Shaping a Minibinder to Filamentous Hemagglutinin

A surface that mixes greasy side chains, exposed backbone and acidic groups poses an awkward chemical problem. A binder must cover the nonpolar parts closely while compensating any polar group that it takes away from water. The site considered here, built mainly from helices and loops, lies on filamentous hemagglutinin from Gammaproteobacteria, and the sequence used may be one domain of that protein. All structures and binding outcomes below are computed predictions, and none has been measured in an assay.

Target sequence: MSASAAEHVQEGQVWHYQTRAGEESSQLYIVQIDRHEKLGPIYHIALDGLKLRNPNIEGGLQTDLPHLPIGEAALQSSVTQLISSGAPMPDVSEGYGHWKAAFDAGEGGIFTIPVGQAVGYIEEIVNQ

Starting binder sequence: SIEEKLKKYKGRKLNLKSPGEVKKFLIEKVGFSLKEAMNLLTTLAAASGSPEEVLKRFIEKLEQ

Co-folded model of the target and the binder:
Amino acid sequence: MSASAAEHVQEGQVWHYQTRAGEESSQLYIVQIDRHEKLGPIYHIALDGLKLRNPNIEGGLQTDLPHLPIGEAALQSSVTQLISSGAPMPDVSEGYGHWKAAFDAGEGGIFTIPVGQAVGYIEEIVNQ
Amino acid sequence: SIEEKLKKYKGRKLNLKSPGEVKKFLIEKVGFSLKEAMNLLTTLAAASGSPEEVLKRFIEKLEQ
């Protein structure tokens, strides 16, 4: 049974989303939601099941992104079907800490493009 | 913490011209693990501007 579109995204949920080609088994984890006065909700998500090309790792293929900060509209446009609620969550604490330090310093940001495009951009960055 | 590792480079001329040079700097000079470097690169990628510019500004804004 398919769940409704993501009208109310909550911490502890796992979602299907519009993946890059070949990554259709990737799942999206809603690990933590921060509220920001001007940006609204900031979603700290993790992804598994990726085929991210990364020459810096053994084997060259990265299967996960343990932390990705994204805005509400971009996340809503990406998710397709709720898989579960109350799932055990991946540990995002290291990536979140990196993000929080940069964000509090005024030098961070959040992704405002769909999740698949954000993955593609990160792949592009790590291959430069 | 990554802040503690990066504070050592505050005020230094880093001359980083690409995301690739950022990766090398973090791993080879600062001593990040690959995981730490990937996490910070993801953070930098979320910001406006090139990763090397964002990193430079972030380092200069670290306390102490």

The binder has 64 residues in four helices. Helix 3 runs along the target, passing Glu94, His98, Trp99 and the nonpolar Phe111, Tyr121 and Ile122. Helix 4 faces the target's Ala101, Ala102 and Glu107, and helix 2 lies near its Ile125, Val126 and Gln128. Each mutant carries swaps in the binder and is compared with the incumbent, the best design up to that point, which at first is the starting sequence.

Mutant R57H is predicted to preserve target binding. The binder's Arg57, on helix 4, forms a salt bridge with the target's Glu107, whereas histidine merely rests against that residue. The bridge appears dispensable, perhaps because the binder's Lys61 also pairs with Glu107. The starting design remains the incumbent.

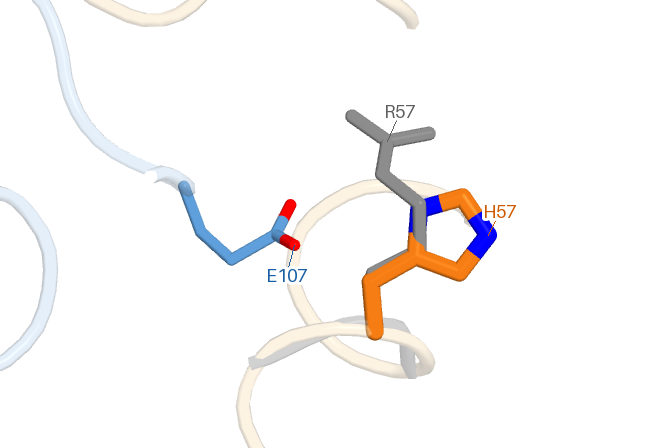
R57H beside the target's Glu107, with the old side chain in gray, the new one in orange and target residues in blue. Throughout, dashed lines are the polar contacts of just the one model drawn; some don't hold up in repeat predictions, and the text doesn't count them.

Against the incumbent, G20Y with F58V likely loses heavily on binding. Tyrosine on helix 2 leans on the target's Gln128, which glycine only grazed. On helix 4, Phe58 covered the target's Ala101, Ala102 and Glu107, but valine reaches only Glu107. Uncovering the alanines is a plausible cost, although the swaps cannot be judged separately. Neither is kept.

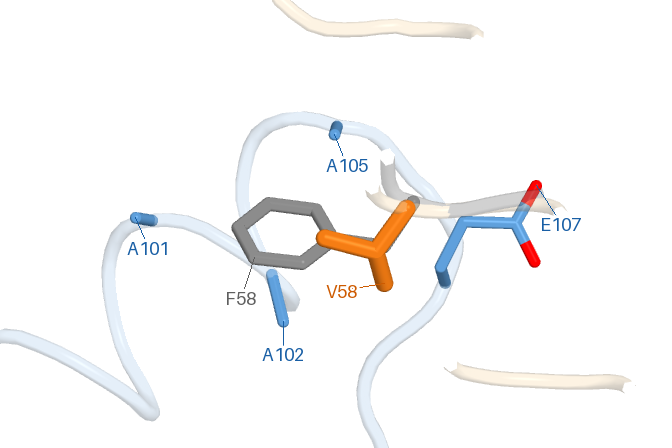
F58V with the target's Ala101, Ala102, Ala105 and Glu107.

Modeling suggests that, upon L34F and P51Y, the binder loses much of its affinity. Leu34, on helix 3, lay against the target's Asn56 and Ile57, and Pro51, on helix 4, just brushed its Ile125. Either new ring might crowd the interface, but the mutant has no reliable placement from which to tell, and it is discarded.

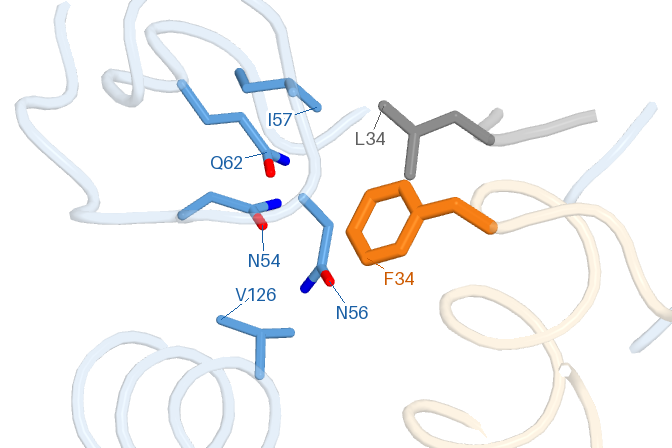
L34F near the target's Asn54, Asn56, Ile57, Gln62 and Val126.

Mutant R57A leaves predicted binding about the same, and the incumbent stands. Alanine still touches the target's Glu107 but cannot form a salt bridge. Like histidine, it suggests that this ion pair adds little, as is common where water competes for both charges.

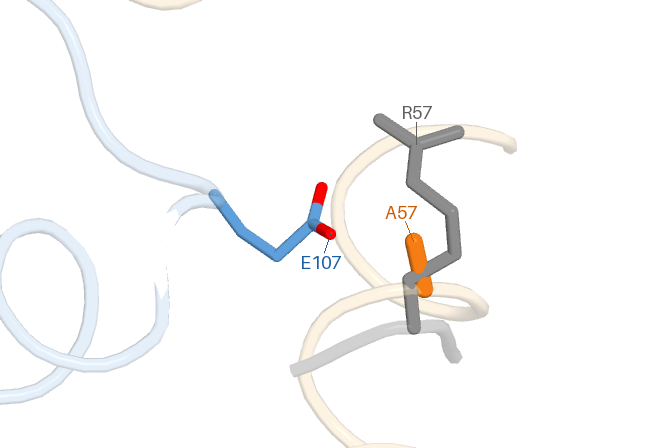
R57A beside the target's Glu107.

Against the incumbent, L16F with L40F likely wins on binding. Position 16, in a loop, has no steady target contact before or after. On helix 3, Phe40 settles against the target's His98, which leucine hardly reached. Elsewhere, the binder's Asn39 gains a hydrogen bond to the target's Glu94, and its Lys23 trades one with the target's Val126 backbone for one with Asn56. Ring against histidine is an attractive explanation, but Phe16 could also contribute through the fold. Both swaps enter the new incumbent.

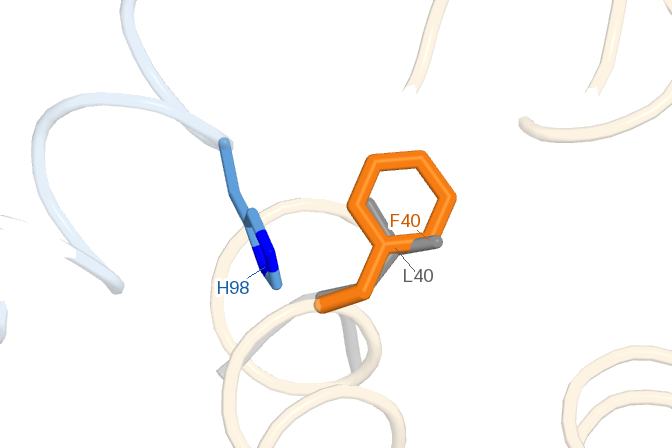
L40F beside the target's His98.

Modeling suggests that, upon F58E, the binder's affinity falls sharply. Phenylalanine spanned the target's Ala101, Ala102, Ala105 and Glu107, while the mutant cannot be placed with confidence. A carboxylate here would face methyl groups and another acid, which probably explains why this single swap costs so much. Phe58 stays.

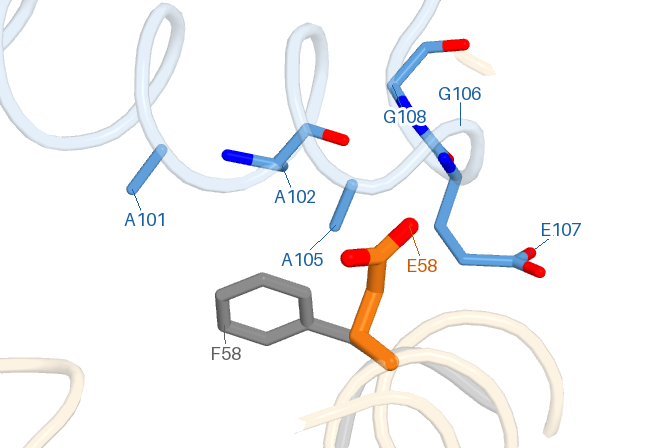
F58E, laid onto the earlier design's pose, with the target's Ala101, Ala102 and Ala105 through Gly108.

Mutant K35G is predicted to enhance target binding and becomes the incumbent. Lys35, on helix 3, formed a salt bridge with the target's Glu94 in the starting design, but by now only skims it, as does glycine. The binder's Glu36 also slips off the target's His98. These contacts do not explain the gain.

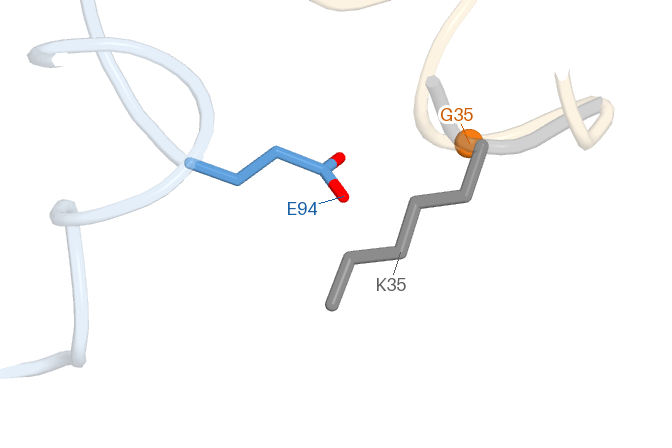
K35G beside the target's Glu94.

Against the incumbent, P19V with F58M likely loses on binding and is set aside. Valine on helix 2 keeps proline's contacts with the target's Ile125 and Gln128. Methionine retains much of the phenylalanine footprint but misses the target's Ala105. Backbone hydrogen bonds from the binder's Gly20 and Ala46, to the target's Gln128 and Ile110 respectively, also vanish. A flexible chain may replace a flat ring imperfectly, though valine could share the blame.

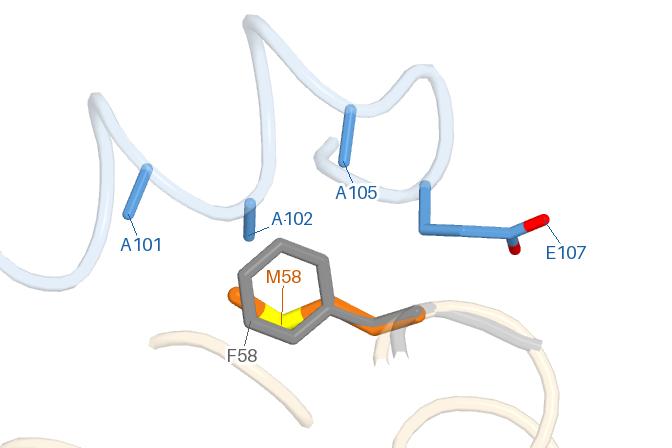
F58M with the target's Ala101, Ala102, Ala105 and Glu107.

Modeling suggests that, upon N39L and K61N, the binder loses affinity. Leucine on helix 3 touches the target's Pro66, Glu94 and His98, but gives up asparagine's hydrogen bond to Glu94. On helix 4, Asn61 reduces the salt bridge with the target's Glu107 to a neutral hydrogen bond. The binder's Phe40 also loses its backbone bond to His98. Added nonpolar contact does not seem to repay these polar losses, and both swaps are dropped.

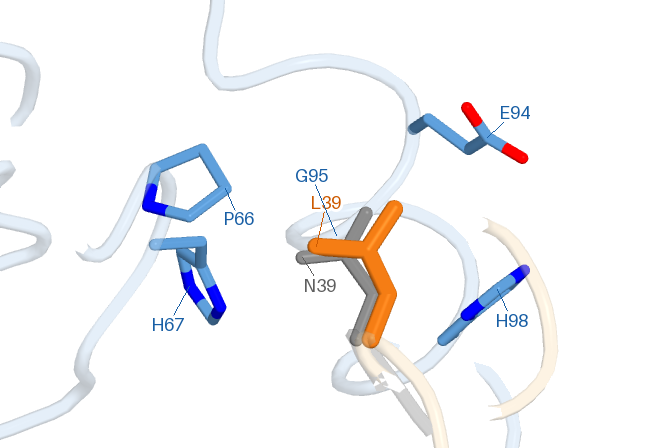
N39L among the target's Pro66, His67, Glu94, Gly95 and His98.

Mutant E36K with A46R has greatly diminished predicted binding and is not kept. Both positions lie on helix 3. Glu36 sat near the target's like-charged Glu94, so lysine looks reasonable on paper. Ala46 nestled against the target's Ile110 and Phe111, bonding to Ile110 backbone to backbone. Arginine may be too large for so close an approach, but with no trustworthy pose and two swaps, the cause is uncertain.

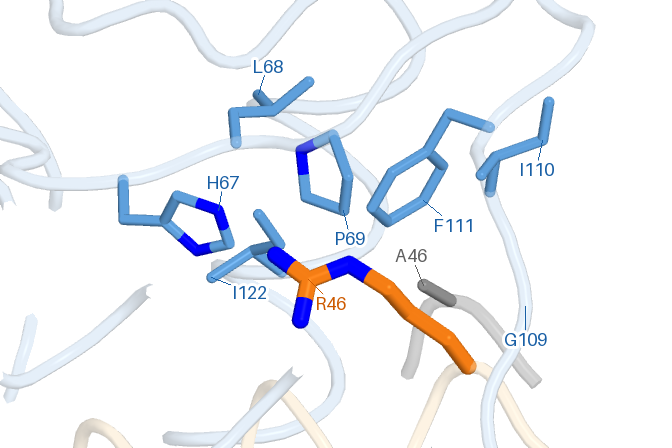
A46R near the target's His67, Leu68, Pro69, Gly109, Ile110, Phe111 and Ile122.

Against the incumbent, A47D with F58S likely loses by a wide margin. Ala47, in the loop after helix 3, rested on the target's Gly108, and Phe58 covered the target's alanine patch. One swap brings charge to a close contact and the other removes a broad nonpolar face. Either could explain why no dependable complex emerges, and the incumbent is unchanged.

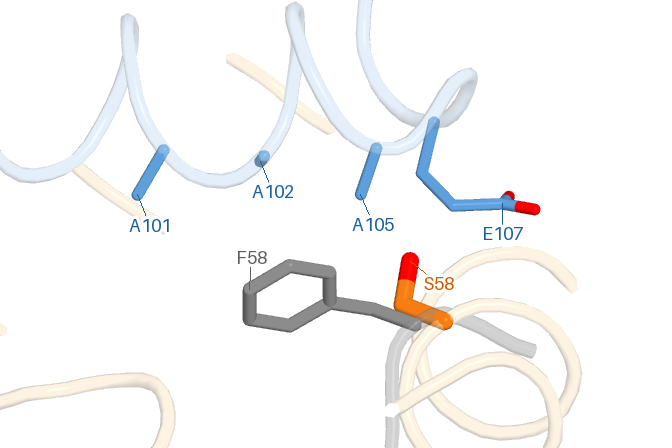
F58S with the target's Ala101, Ala102, Ala105 and Glu107.

Modeling suggests that, upon G35K and T42I, the binder gives up affinity, so neither is retained. The restored lysine again scarcely reaches the target's Glu94. On helix 3, isoleucine presses on the target's Ile122, where threonine lightly touched a hollow that also includes Leu68 and Phe111. Because G35K reverses an earlier gain, the loss need not come from isoleucine.

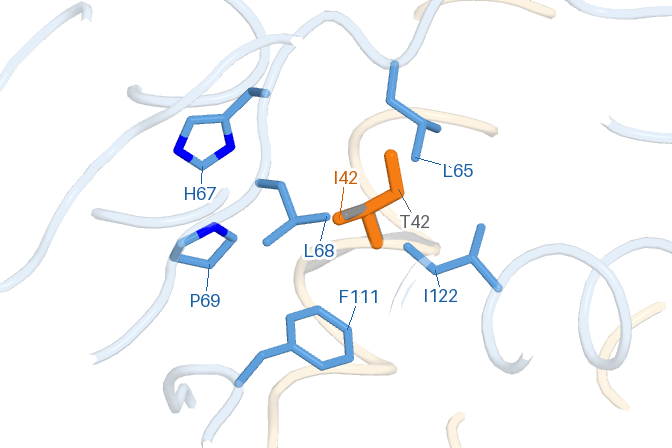
T42I among the target's Leu65, His67, Leu68, Pro69, Phe111 and Ile122.

Mutant K23P with V30A shows enhanced binding in the prediction, and both helix 2 swaps are carried forward. Proline forfeits lysine's hydrogen bond to the target's Asn56, while position 30 stays clear of the target. The binder's Gly20 shifts its backbone bond from the target's Gln128 to Ile125, Ser18 meets Gln128, and Glu36 returns to the target's His98, while helix 1 leaves Ala101. Proline tends to bend helices, so the benefit may come from a reseating of helix 2, though neither swap is isolated.

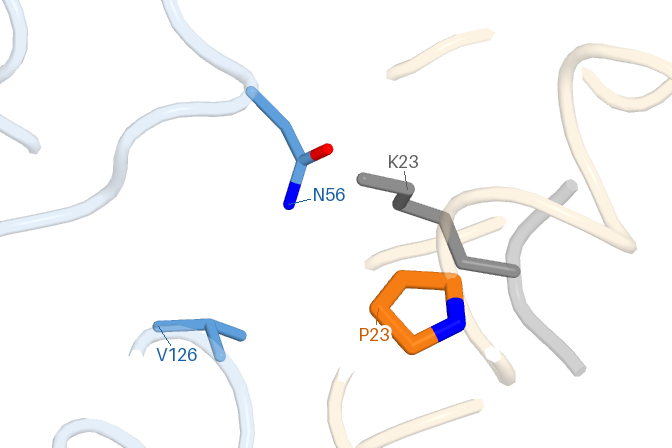
K23P near the target's Asn56 and Val126.

Against the incumbent, L34E with A46S likely ties on binding and is not adopted. Glutamate keeps contact with the target's Ile57, leaves Asn56, and hydrogen-bonds to the backbone of the target's Glu58. Serine preserves alanine's contacts and adds a bond to the target's Gly109 backbone. Both positions seem to accept a polar group that finds a partner, although opposing effects could be cancelling.

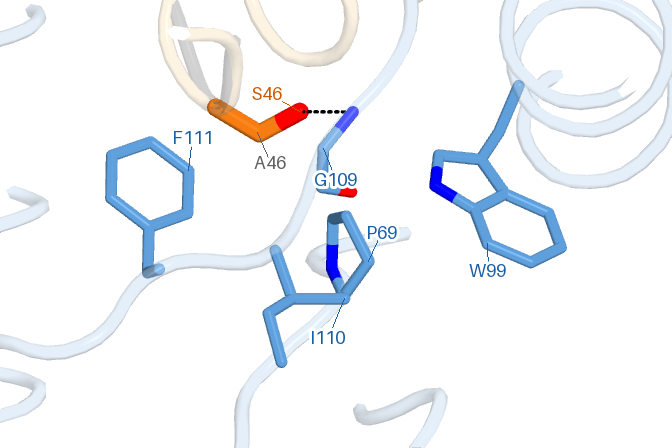
A46S with the target's Pro69, Trp99, Gly109, Ile110 and Phe111.

Modeling suggests that, upon A47D alone, the binder loses much of its affinity. Alanine's contact with the target's Gly108 gives way to a complex too uncertain to interpret. Aspartate would probably press a charge against the loop backbone, close to the target's acidic Glu107. This swap could therefore account for the earlier result with F58S by itself. Ala47 stays.

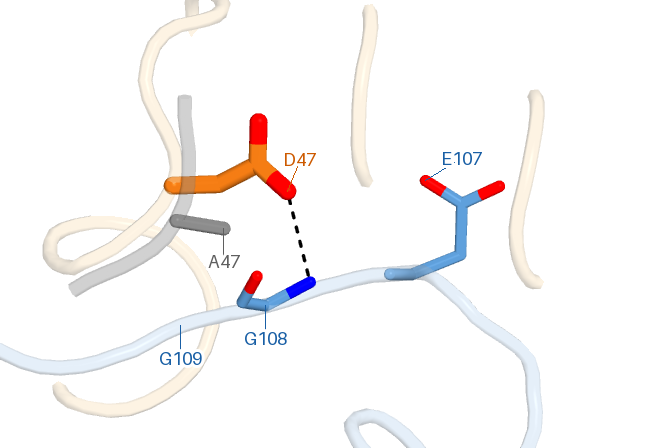
A47D beside the target's Glu107, Gly108 and Gly109.

Mutant M38L is expected to preserve target binding. On helix 3, methionine lay against the target's Val126, whereas leucine turns to its Gln62. The binder also loses the Thr42 contact with the target's Ile122 and the Phe40 backbone bond to His98. The interface appears to absorb this rearrangement, but with no gain the incumbent keeps Met38.

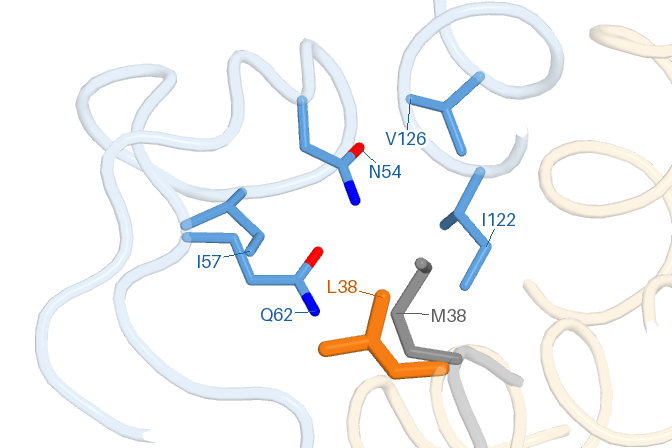
M38L among the target's Asn54, Ile57, Gln62, Ile122 and Val126.

Against the incumbent, L34M likely ties on binding. Methionine covers the target's Asn56 and Ile57 just as leucine does, which suggests that this edge of the site does not demand one exact shape. Leu34 is retained.

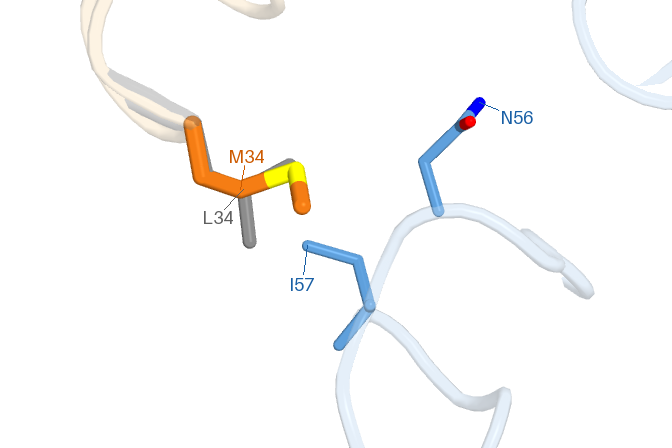
L34M beside the target's Asn56 and Ile57.

Modeling suggests that, upon A45I and F58V, the binder suffers a large loss of affinity, and the pair is rejected. Isoleucine on helix 3 extends alanine's contacts with the target's Phe111 and Tyr121 to Ile122 and Ile125. Valine, however, has no steady hold on the target, and the binder's Phe40 loses its backbone bond to His98. Both mutants containing F58V fare poorly, which points toward the missing ring, though the bulkier Ile45 may also displace its helix.

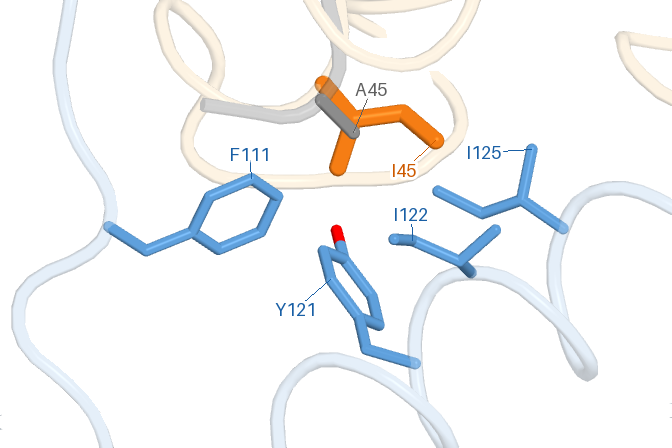
A45I with the target's Phe111, Tyr121, Ile122 and Ile125.

Mutant E36L diminishes predicted binding and is not kept. Leucine removes the like-charge pairing with the target's Glu94 and touches both Glu94 and His98. Yet the binder's Asn39 loses its hydrogen bond to Glu94, and Phe40 loses both its packing and its backbone bond with His98. Relieving an apparent repulsion seems to cost more in neighboring contacts than it returns.

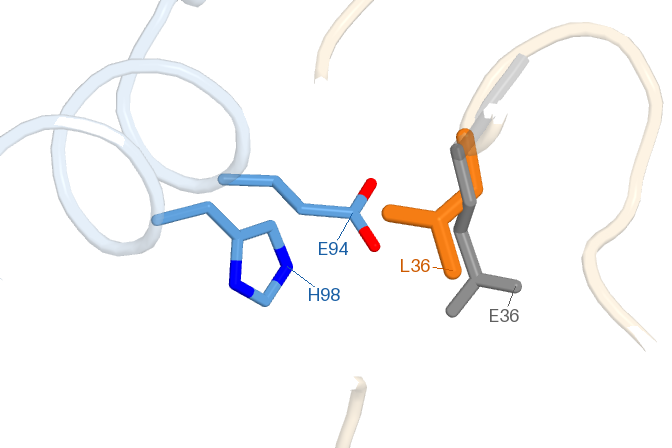
E36L beside the target's Glu94 and His98.

The best design overall is the incumbent established by K23P and V30A, which also carries L16F, L40F and K35G. Its interface is modeled with confidence, and its predicted binding is far better than that of the start.

Final binder sequence: SIEEKLKKYKGRKLNFKSPGEVPKFLIEKAGFSLGEAMNFLTTLAAASGSPEEVLKRFIEKLEQ

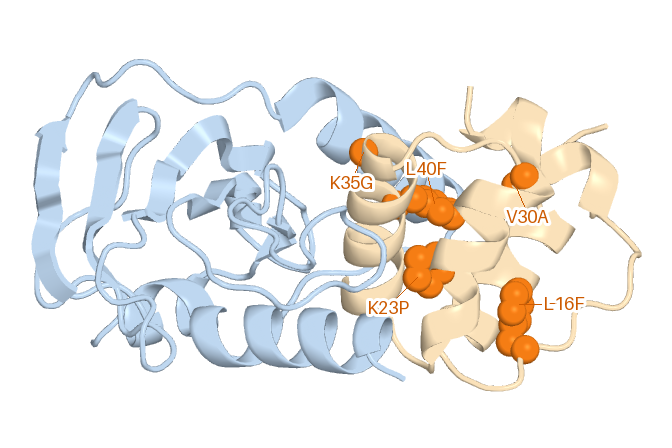
The whole final complex, with the target pale blue, the binder pale orange and side chains that differ from the start as orange spheres.

For this target, the predictions favor a broad nonpolar ring at binder position 58, spread over the target's Ala101, Ala102 and Ala105. Every mutant that replaces it fares worse, although only glutamate is tested alone. Helix 3 carries much of the remaining interface. The binder's Glu36, Asn39 and Phe40 work around the target's Glu94 and His98, its Thr43 bonds to the Trp99 backbone, and its Thr42 and Ala45 meet the nonpolar patch of Phe111, Tyr121 and Ile122. Small side chains are favored at binder positions 46 and 47, where the target's loop from Gly108 to Phe111 comes close, and glycine is preferred to lysine at 35. Helix 2 is favored in an arrangement that bonds Gly20 to the target's Ile125 backbone.

There is more latitude at binder positions 34, 38 and 57. The Arg57 salt bridge appears optional, while the one from Lys61 is never tested alone and is prudently kept. The predictions argue against acids at 47 or 58, against leucine at 36 and, less certainly, against a small side chain at 58, a bulky one at 46, or trading the hydrogen bond of Asn39 for nonpolar contact.